A protein surface that sets charged side chains beside an apolar patch poses a double problem: a binder must cover the patch without stripping water from charges that it leaves unpaired. The site studied here, on a KilA-N DNA-binding domain-containing protein from Mucilaginibacter, was such a surface, with leucine, methionine and isoleucine lying among basic and acidic residues. All structures and changes in binding came from a computational assessment of predicted interfaces, and none was measured.

Target sequence: MSGQDQQPLNQVYWLRGQKVMIDEDVAALFQINLGVLRRAVSRNKRRFPPDFLFTPTSEEWLQLERQAGSSLRIGGGQIPLVFTEAGLLMASGVIKSDVAVKISIEIINGFFQIAKNINR

Starting minibinder, 63 residues: SITPEEAKEKFLNKFKKMMRAGAEETGDPDDIKFSEKFLDLVEKNADKLPSLAENVIKKYEAQ

Computed backbone of the complex, before any changes:
């Protein structure tokens, strides 16, 4: 089986009773470097209130590692930023590229279609 | 407790406020124009935002 189809399953975690993604995975989703993503957020802080983007606490970091089934600490040395679904949608709106526009449409259709399928 | 429709409206109002405030802060006409086009896309697809509405409901009820 060729591995060209992407399935965004195991990269969505649960924190604070909601779906979240860590910044490394968001950068991969948008096909940009993590530094580019963090810079875009830093230049647009007004668009990312705490309900959109937050730094996990130490306990929340452990919860993320438990859900990942592996250590996230080994990969970084720095605690990642965590995007909620609202934050992910906002991020797609501040990254001005053709890839980001296509991703925003897929976020709307893919993320929320999965949620709708649970109710059907 | 609020209805899913009320939760959706609260989310959309906050999202629009944050997007526009950020664009106004940059003062970049291209950013302002892009931001308005993006908000139009979000509103046209608002029926596909049930999980975001659910998160708003949780936050509202926790207060």

In the starting model, the binder's first helix laid Phe11, Phe15 and Met19 across a target patch comprising Phe52, Ala86, Leu89, Met90 and Gly93. Its second helix added Phe34, Phe38 and Val42. Binder Lys14 formed a salt bridge with target Asp51, as did binder Asp31 with target Arg47 and Lys96. Each candidate was made by editing the baseline, the best binder so far, and was compared with it.

## Candidate 1

Glu25→Met + Phe38→Leu was predicted to bind far more weakly. Binder Glu25 had rested against target Arg46, and Phe38 had covered target Leu89, Ser92, Gly93 and Ser104. The candidate could not be placed reliably. Leucine may have been too small to replace the ring, although the lost charge could also have mattered.

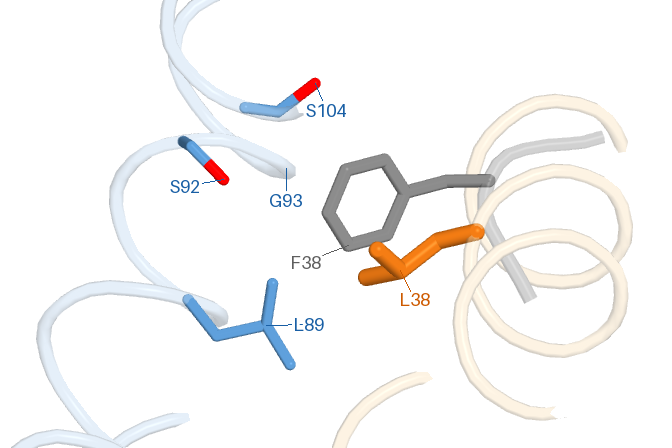
Phe38→Leu, overlaid on the baseline pose, with the old side chain in gray, the new in orange, and target Leu89, Ser92, Gly93 and Ser104 in blue. The close-ups each come from a single predicted structure, whose polar contacts are dashed; the description keeps to bonds found in a majority of the models.

## Candidate 2

Ala21→Leu + Ala23→Pro + Lys58→Gln was expected to reduce affinity sharply. Binder Ala21 had met target Arg46, Ala23 had grazed target Arg47, and Lys58 had lacked a steady partner. No dependable pose emerged. Proline, which cannot donate a backbone hydrogen bond, may have disrupted the first helix.

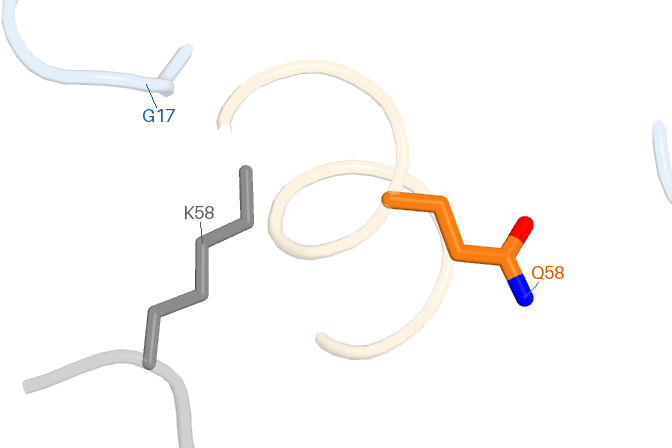
Lys58→Gln near target Gly17, overlaid on the baseline pose.

## Candidate 3

Ala23→Val + Ser51→Asn came out behind in the prediction. Valine, like alanine, only brushed target Arg47, while the previously unengaged binder position 51 reached target Phe112. The binder shifted, bringing its Leu49 onto target Ile108 and its Lys59 onto target Asp51. These gains apparently did not repay the loss of the backbone hydrogen bond between binder Met19 and target Arg47.

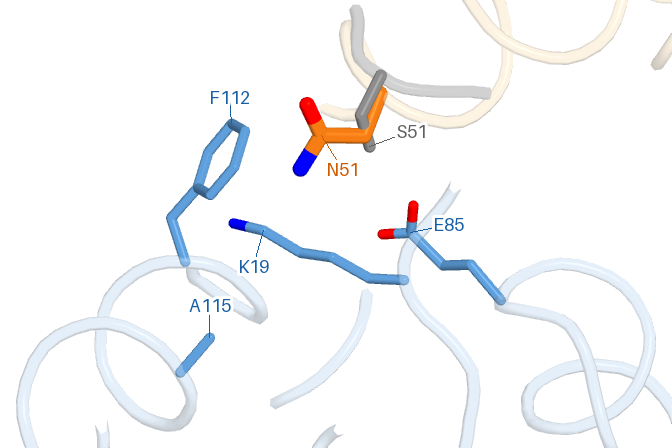
Ser51→Asn with target Lys19, Glu85, Phe112 and Ala115.

## Candidate 4

Glu25→Leu + Leu52→Met was predicted to destabilize the complex. Binder Leu25 still lay against target Arg46, but without a complementary charge. Met52 reached target Glu85, Ala86 and Leu89, where leucine had made no lasting contact. Again the binder moved, its Leu49 met target Ile108, and its Met19 lost the backbone hydrogen bond to target Arg47, suggesting a similarly poor exchange.

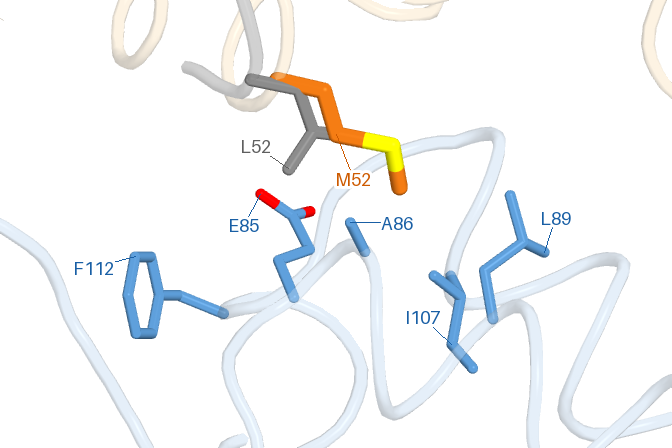
Leu52→Met with target Glu85, Ala86, Leu89, Ile107 and Phe112.

## Candidate 5

With Met18→Tyr + Asn45→Leu + Lys48→Trp, the design was expected to be a much weaker binder. Its Met18 had lain against target Arg47 and Pro49, while Asn45 and, marginally, Lys48 had touched target Ile108. The bulky rings may have fitted poorly, but the pose was too uncertain to show this.

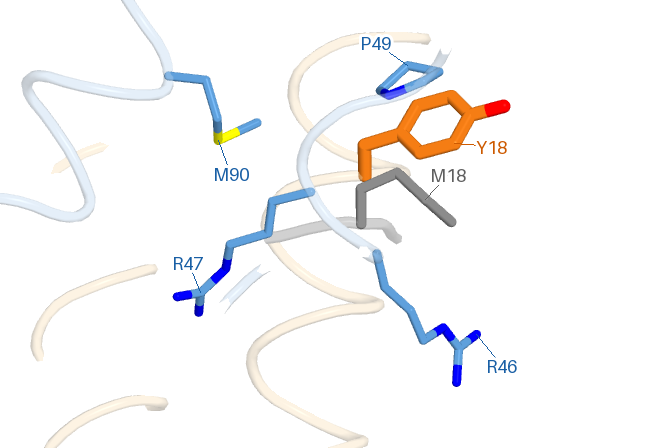
Met18→Tyr with target Arg46, Arg47, Pro49 and Met90.

## Candidate 6

Phe15→Met + Phe38→Leu + Leu52→Trp fell far behind in the prediction. Binder Phe15 had contacted target Phe52, Leu89 and Met90, and Phe38 had shared target Leu89, whereas binder Leu52 had no regular partner. The model found no convincing arrangement, plausibly because both helices had lost aromatic cover for the apolar patch.

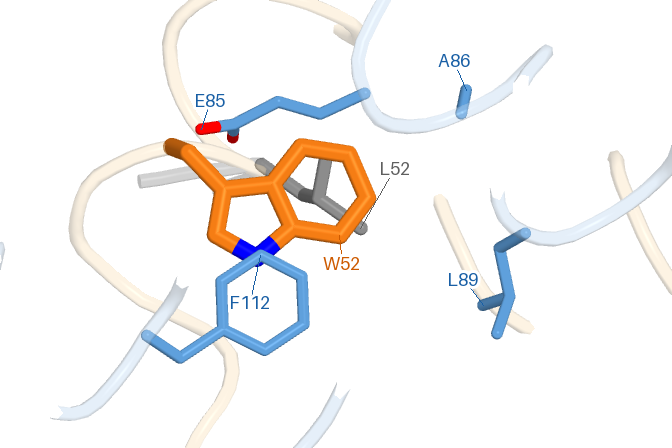
Leu52→Trp, overlaid on the baseline pose, with target Glu85, Ala86, Leu89 and Phe112.

## Candidate 7

Phe34→Tyr + Leu41→Phe was predicted to bind more tightly. Tyrosine preserved the contacts with target Gly93 and Lys96. Further along the binder's second helix, Leu41 had scarcely reached target Ile108, but in a shifted pose Phe41 spread over target Ser104, Ile105 and Ile108. This broader apolar contact offered a likely explanation, although neither edit was tested alone. Both entered the baseline.

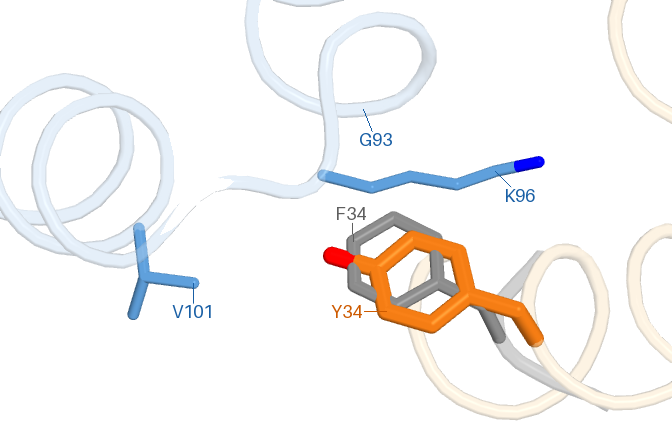
Phe34→Tyr with target Gly93, Lys96 and Val101.

## Candidate 8

Met18→Glu + Ala21→Glu + Gly22→Asp was expected to reduce affinity greatly. Binder Met18 had leaned on target Arg47 and Pro49, with Ala21 and Gly22 at the fringe of target Arg46. Despite the nearby arginines, the acidic candidate had no reliable pose. Lost apolar contact or repulsion among the clustered carboxylates may have outweighed any attraction.

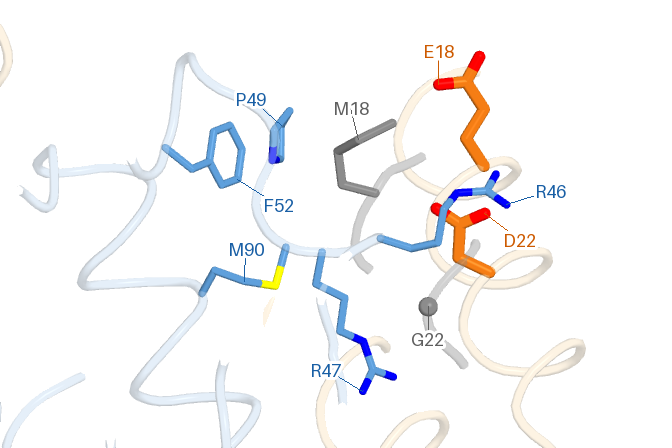
Met18→Glu + Gly22→Asp, overlaid on the baseline pose, with target Arg46, Arg47, Pro49, Phe52 and Met90.

## Candidate 9

Ala23→Leu + Ser51→Asp + Leu52→Lys was predicted to destabilize the complex severely. In this baseline, binder Ser51 hydrogen-bonded to target Glu85, Leu52 lay against the same residue, and Ala23 skimmed target Arg47. The new contacts could not be established, but an aspartate facing a glutamate would probably have been repelled.

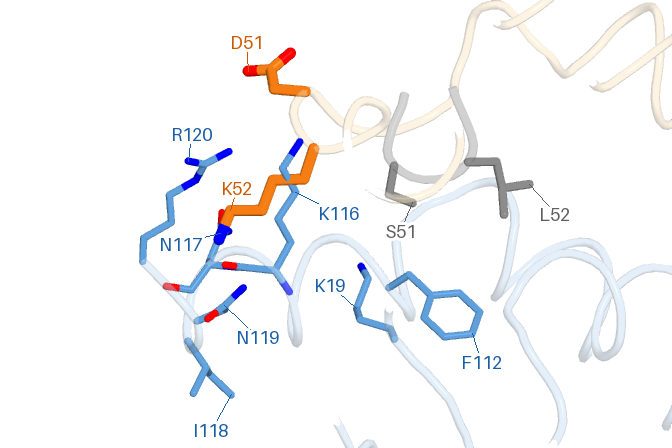
Ser51→Asp + Leu52→Lys, overlaid on the baseline pose, with target residues including Lys19, Phe112, Lys116 and Arg120.

## Candidate 10

Ala7→Gly + Lys37→Ala + Pro50→Asn came out ahead in the prediction. None of these positions touched the target consistently before or after, so contacts did not explain the gain. Removing a proline may have eased the geometry of the second helix. All three edits were carried forward.

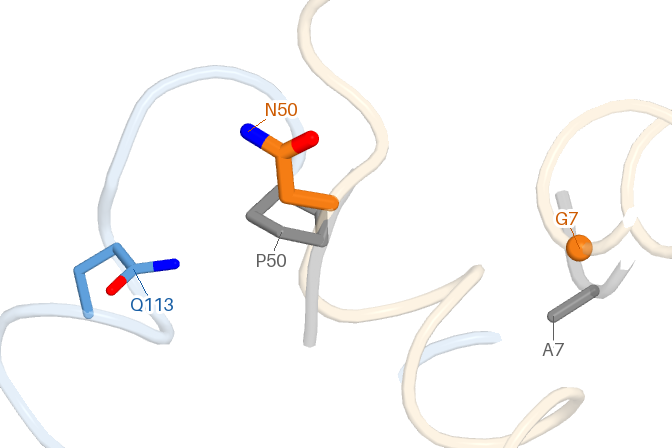
Ala7→Gly + Pro50→Asn with target Gln113.

## Candidate 11

Leu39→Ile + Glu61→Asn left predicted affinity essentially unchanged. Both second-helix positions remained without a steady target partner. A hydrogen bond from binder Asn55 to target Glu85 disappeared at little apparent cost, and the baseline was retained.

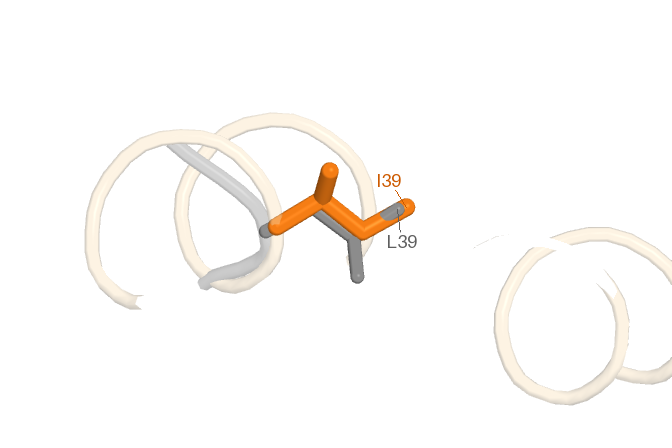
Leu39→Ile, with no target residue near enough to be drawn.

## Candidate 12

Met18→Arg + Ile32→Lys was predicted to bind more weakly. Arginine kept methionine's contacts with target Arg47 and Pro49, and binder position 32 stayed off the interface. Elsewhere, binder Lys14 lost its contact with target Phe52, which may have contributed.

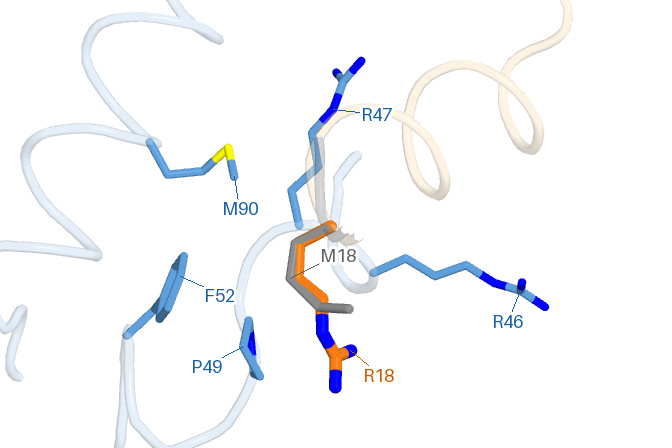
Met18→Arg with target Arg46, Arg47, Pro49, Phe52 and Met90.

## Candidate 13

Glu25→Gln + Phe38→Leu + Phe41→Pro was expected to give a far weaker binder. Its Glu25 had only grazed target Arg46, but Phe38 and Phe41 had together covered the target from Leu89 across to Ile105 and Ile108. No trustworthy pose remained, consistent with removing both rings and putting proline inside a helix.

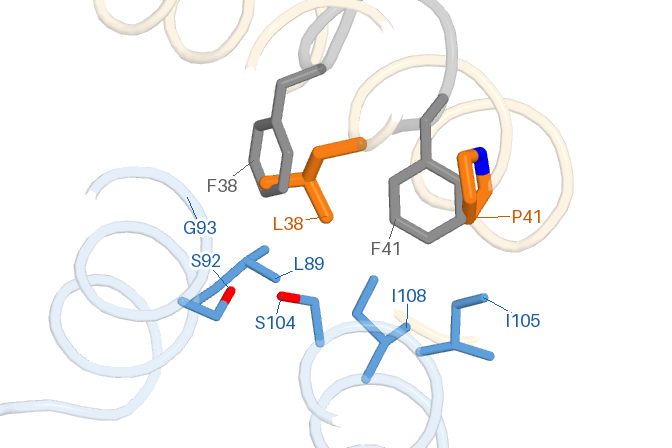
Phe38→Leu + Phe41→Pro with target Leu89, Ser92, Gly93, Ser104, Ile105 and Ile108.

## Candidate 14

For Ala23→Asp + Tyr34→Lys + Leu52→Gly, a large reduction in affinity was predicted. Binder Tyr34 had covered target Gly93 and Lys96, Leu52 had met target Glu85 and Ala86, and Ala23 had been peripheral. The binding mode was unresolved. Lysine may have been repelled by target Lys96, while glycine offered no side chain to pack.

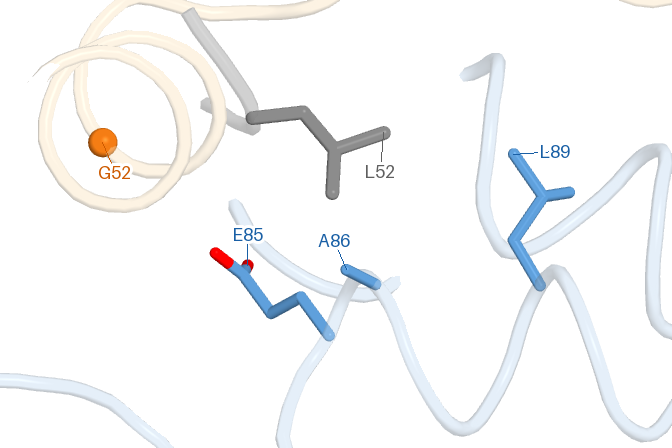
Leu52→Gly, overlaid on the baseline pose, with target Glu85, Ala86 and Leu89.

## Candidate 15

Ala23→Leu + Phe38→Leu + Leu52→Arg came out far behind in the prediction. The edits added bulk near target Arg47, removed the ring over target Leu89 and Gly93, and put a charge where leucine had met target Glu85 and Ala86. Poorer apolar packing was a reasonable inference, although the model could not settle on a pose.

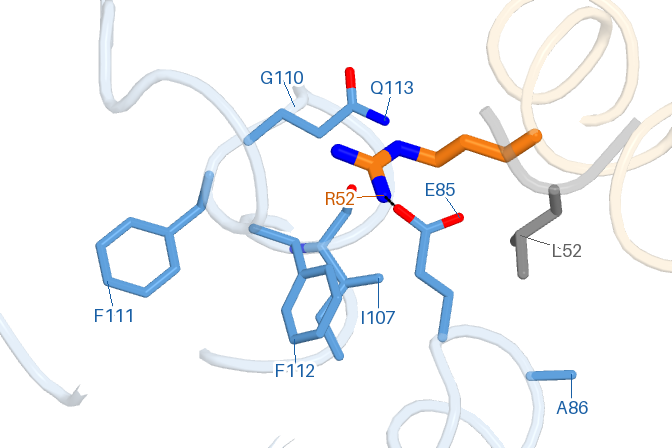
Leu52→Arg with target residues including Glu85, Ala86, Ile107 and Phe112.

## Candidate 16

Lys14→Ala + Ala23→Gln was predicted to bind much more weakly. Binder Lys14 had laid its hydrocarbon stem against target Pro49 and Phe52 and paired its charge with target Asp51, roles that alanine was ill equipped to fill. With no secure pose, harm from the glutamine near target Arg47 could not be excluded.

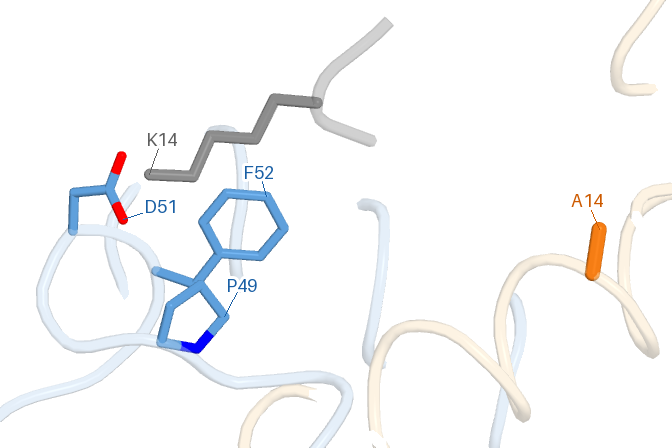
Lys14→Ala, overlaid on the baseline pose, with target Pro49, Asp51 and Phe52.

## Candidate 17

Glu25→Asp + Phe38→Thr was predicted to destabilize the complex greatly. Aspartate turned a glancing contact with target Arg46 into a salt bridge. Threonine, however, reached only target Gly93, giving up Leu89, Ser92 and Ser104. Binder Asp31 also lost its salt bridge to target Lys96, and binder Asn55 its hydrogen bond to target Glu85. The new ion pair seemed unable to offset these losses.

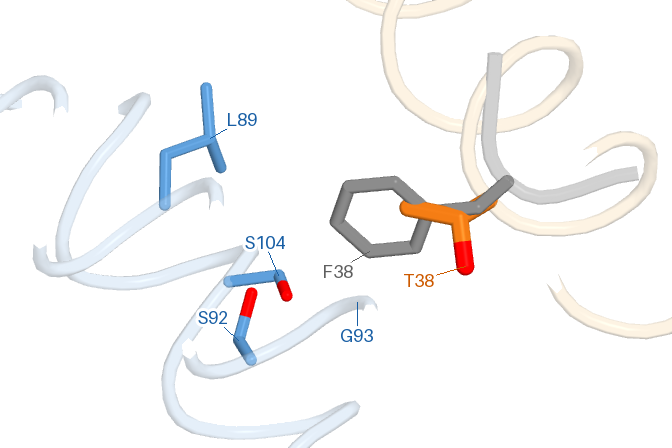
Phe38→Thr with target Leu89, Ser92, Gly93 and Ser104.

## Candidate 18

Gly7→Ala + Ser35→Thr + Asn55→Gln was expected to reduce affinity. Binder position 7 remained unengaged, and Thr35 kept serine's hydrogen bond to target Arg47. Position 55 traded its hydrogen bond to target Glu85 for contact with target Gln18. Although binder Ser51 gained a hydrogen bond to target Lys19, binder Lys14, Met18 and Phe38 parted from target Phe52, Arg47 and Leu89, respectively. That looser packing may explain the decline.

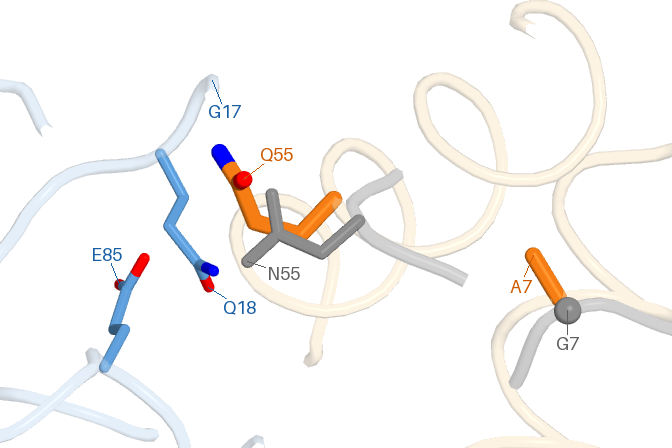
Gly7→Ala + Asn55→Gln with target Gly17, Gln18 and Glu85.

## Candidate 19

Pro4→Leu + Met18→Arg + Ile32→Lys was expected to enhance affinity. Binder Arg18 retained the contacts with target Arg47 and Pro49 and added a hydrogen bond to the backbone of target Arg46. Binder positions 4 and 32 had no steady partner before or after. Only Pro4→Leu distinguished this design from candidate 12, so it accounted for the reversal, presumably through an indirect effect on the first helix. All three edits were kept.

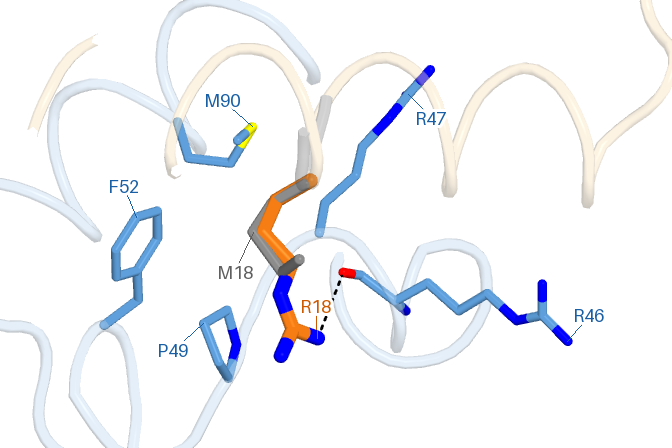
Met18→Arg with target Arg46, Arg47, Pro49, Phe52 and Met90.

## The design and the site

Candidate 19 was the best design overall, with a confidently modelled interface, and was predicted to bind far more tightly than the start. It carried Pro4→Leu + Ala7→Gly + Met18→Arg + Ile32→Lys + Phe34→Tyr + Lys37→Ala + Leu41→Phe + Pro50→Asn.

Final sequence: SITLEEGKEKFLNKFKKRMRAGAEETGDPDDKKYSEAFLDFVEKNADKLNSLAENVIKKYEAQ

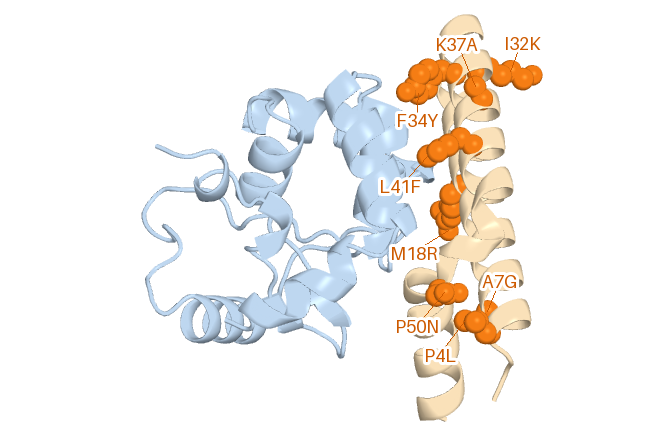
The final complex, with the target in pale blue, the binder in pale orange, and side chains that differ from the start as orange spheres.

The predictions favored a broad, aromatic face against the target's apolar patch. On the binder, this meant Phe11, Phe15 and Met19 in the first helix, and Tyr34, Phe38, Val42 and Leu52 in the second, with Phe41 extending the cover to target Ile105 and Ile108. Around that face, they favored matched polar groups: binder Lys14 for target Asp51, Asp31 for target Arg47 and Lys96, and the hydroxyls of Ser35 and Ser51 for target Arg47 and Glu85, respectively. Binder position 18 suited a long, flexible side chain, although arginine came out ahead only alongside Leu4.

Because edits came in groups, the cautions were less certain for any single position. The predictions disfavored candidates that shrank binder Phe38, removed Lys14, replaced Ala23, Glu25 or Leu52, introduced proline within a helix, or crowded acids against the target's arginines. Above all, they favored preserving the central packing and the backbone hydrogen bond between binder Met19 and target Arg47 over gaining contacts at the rim.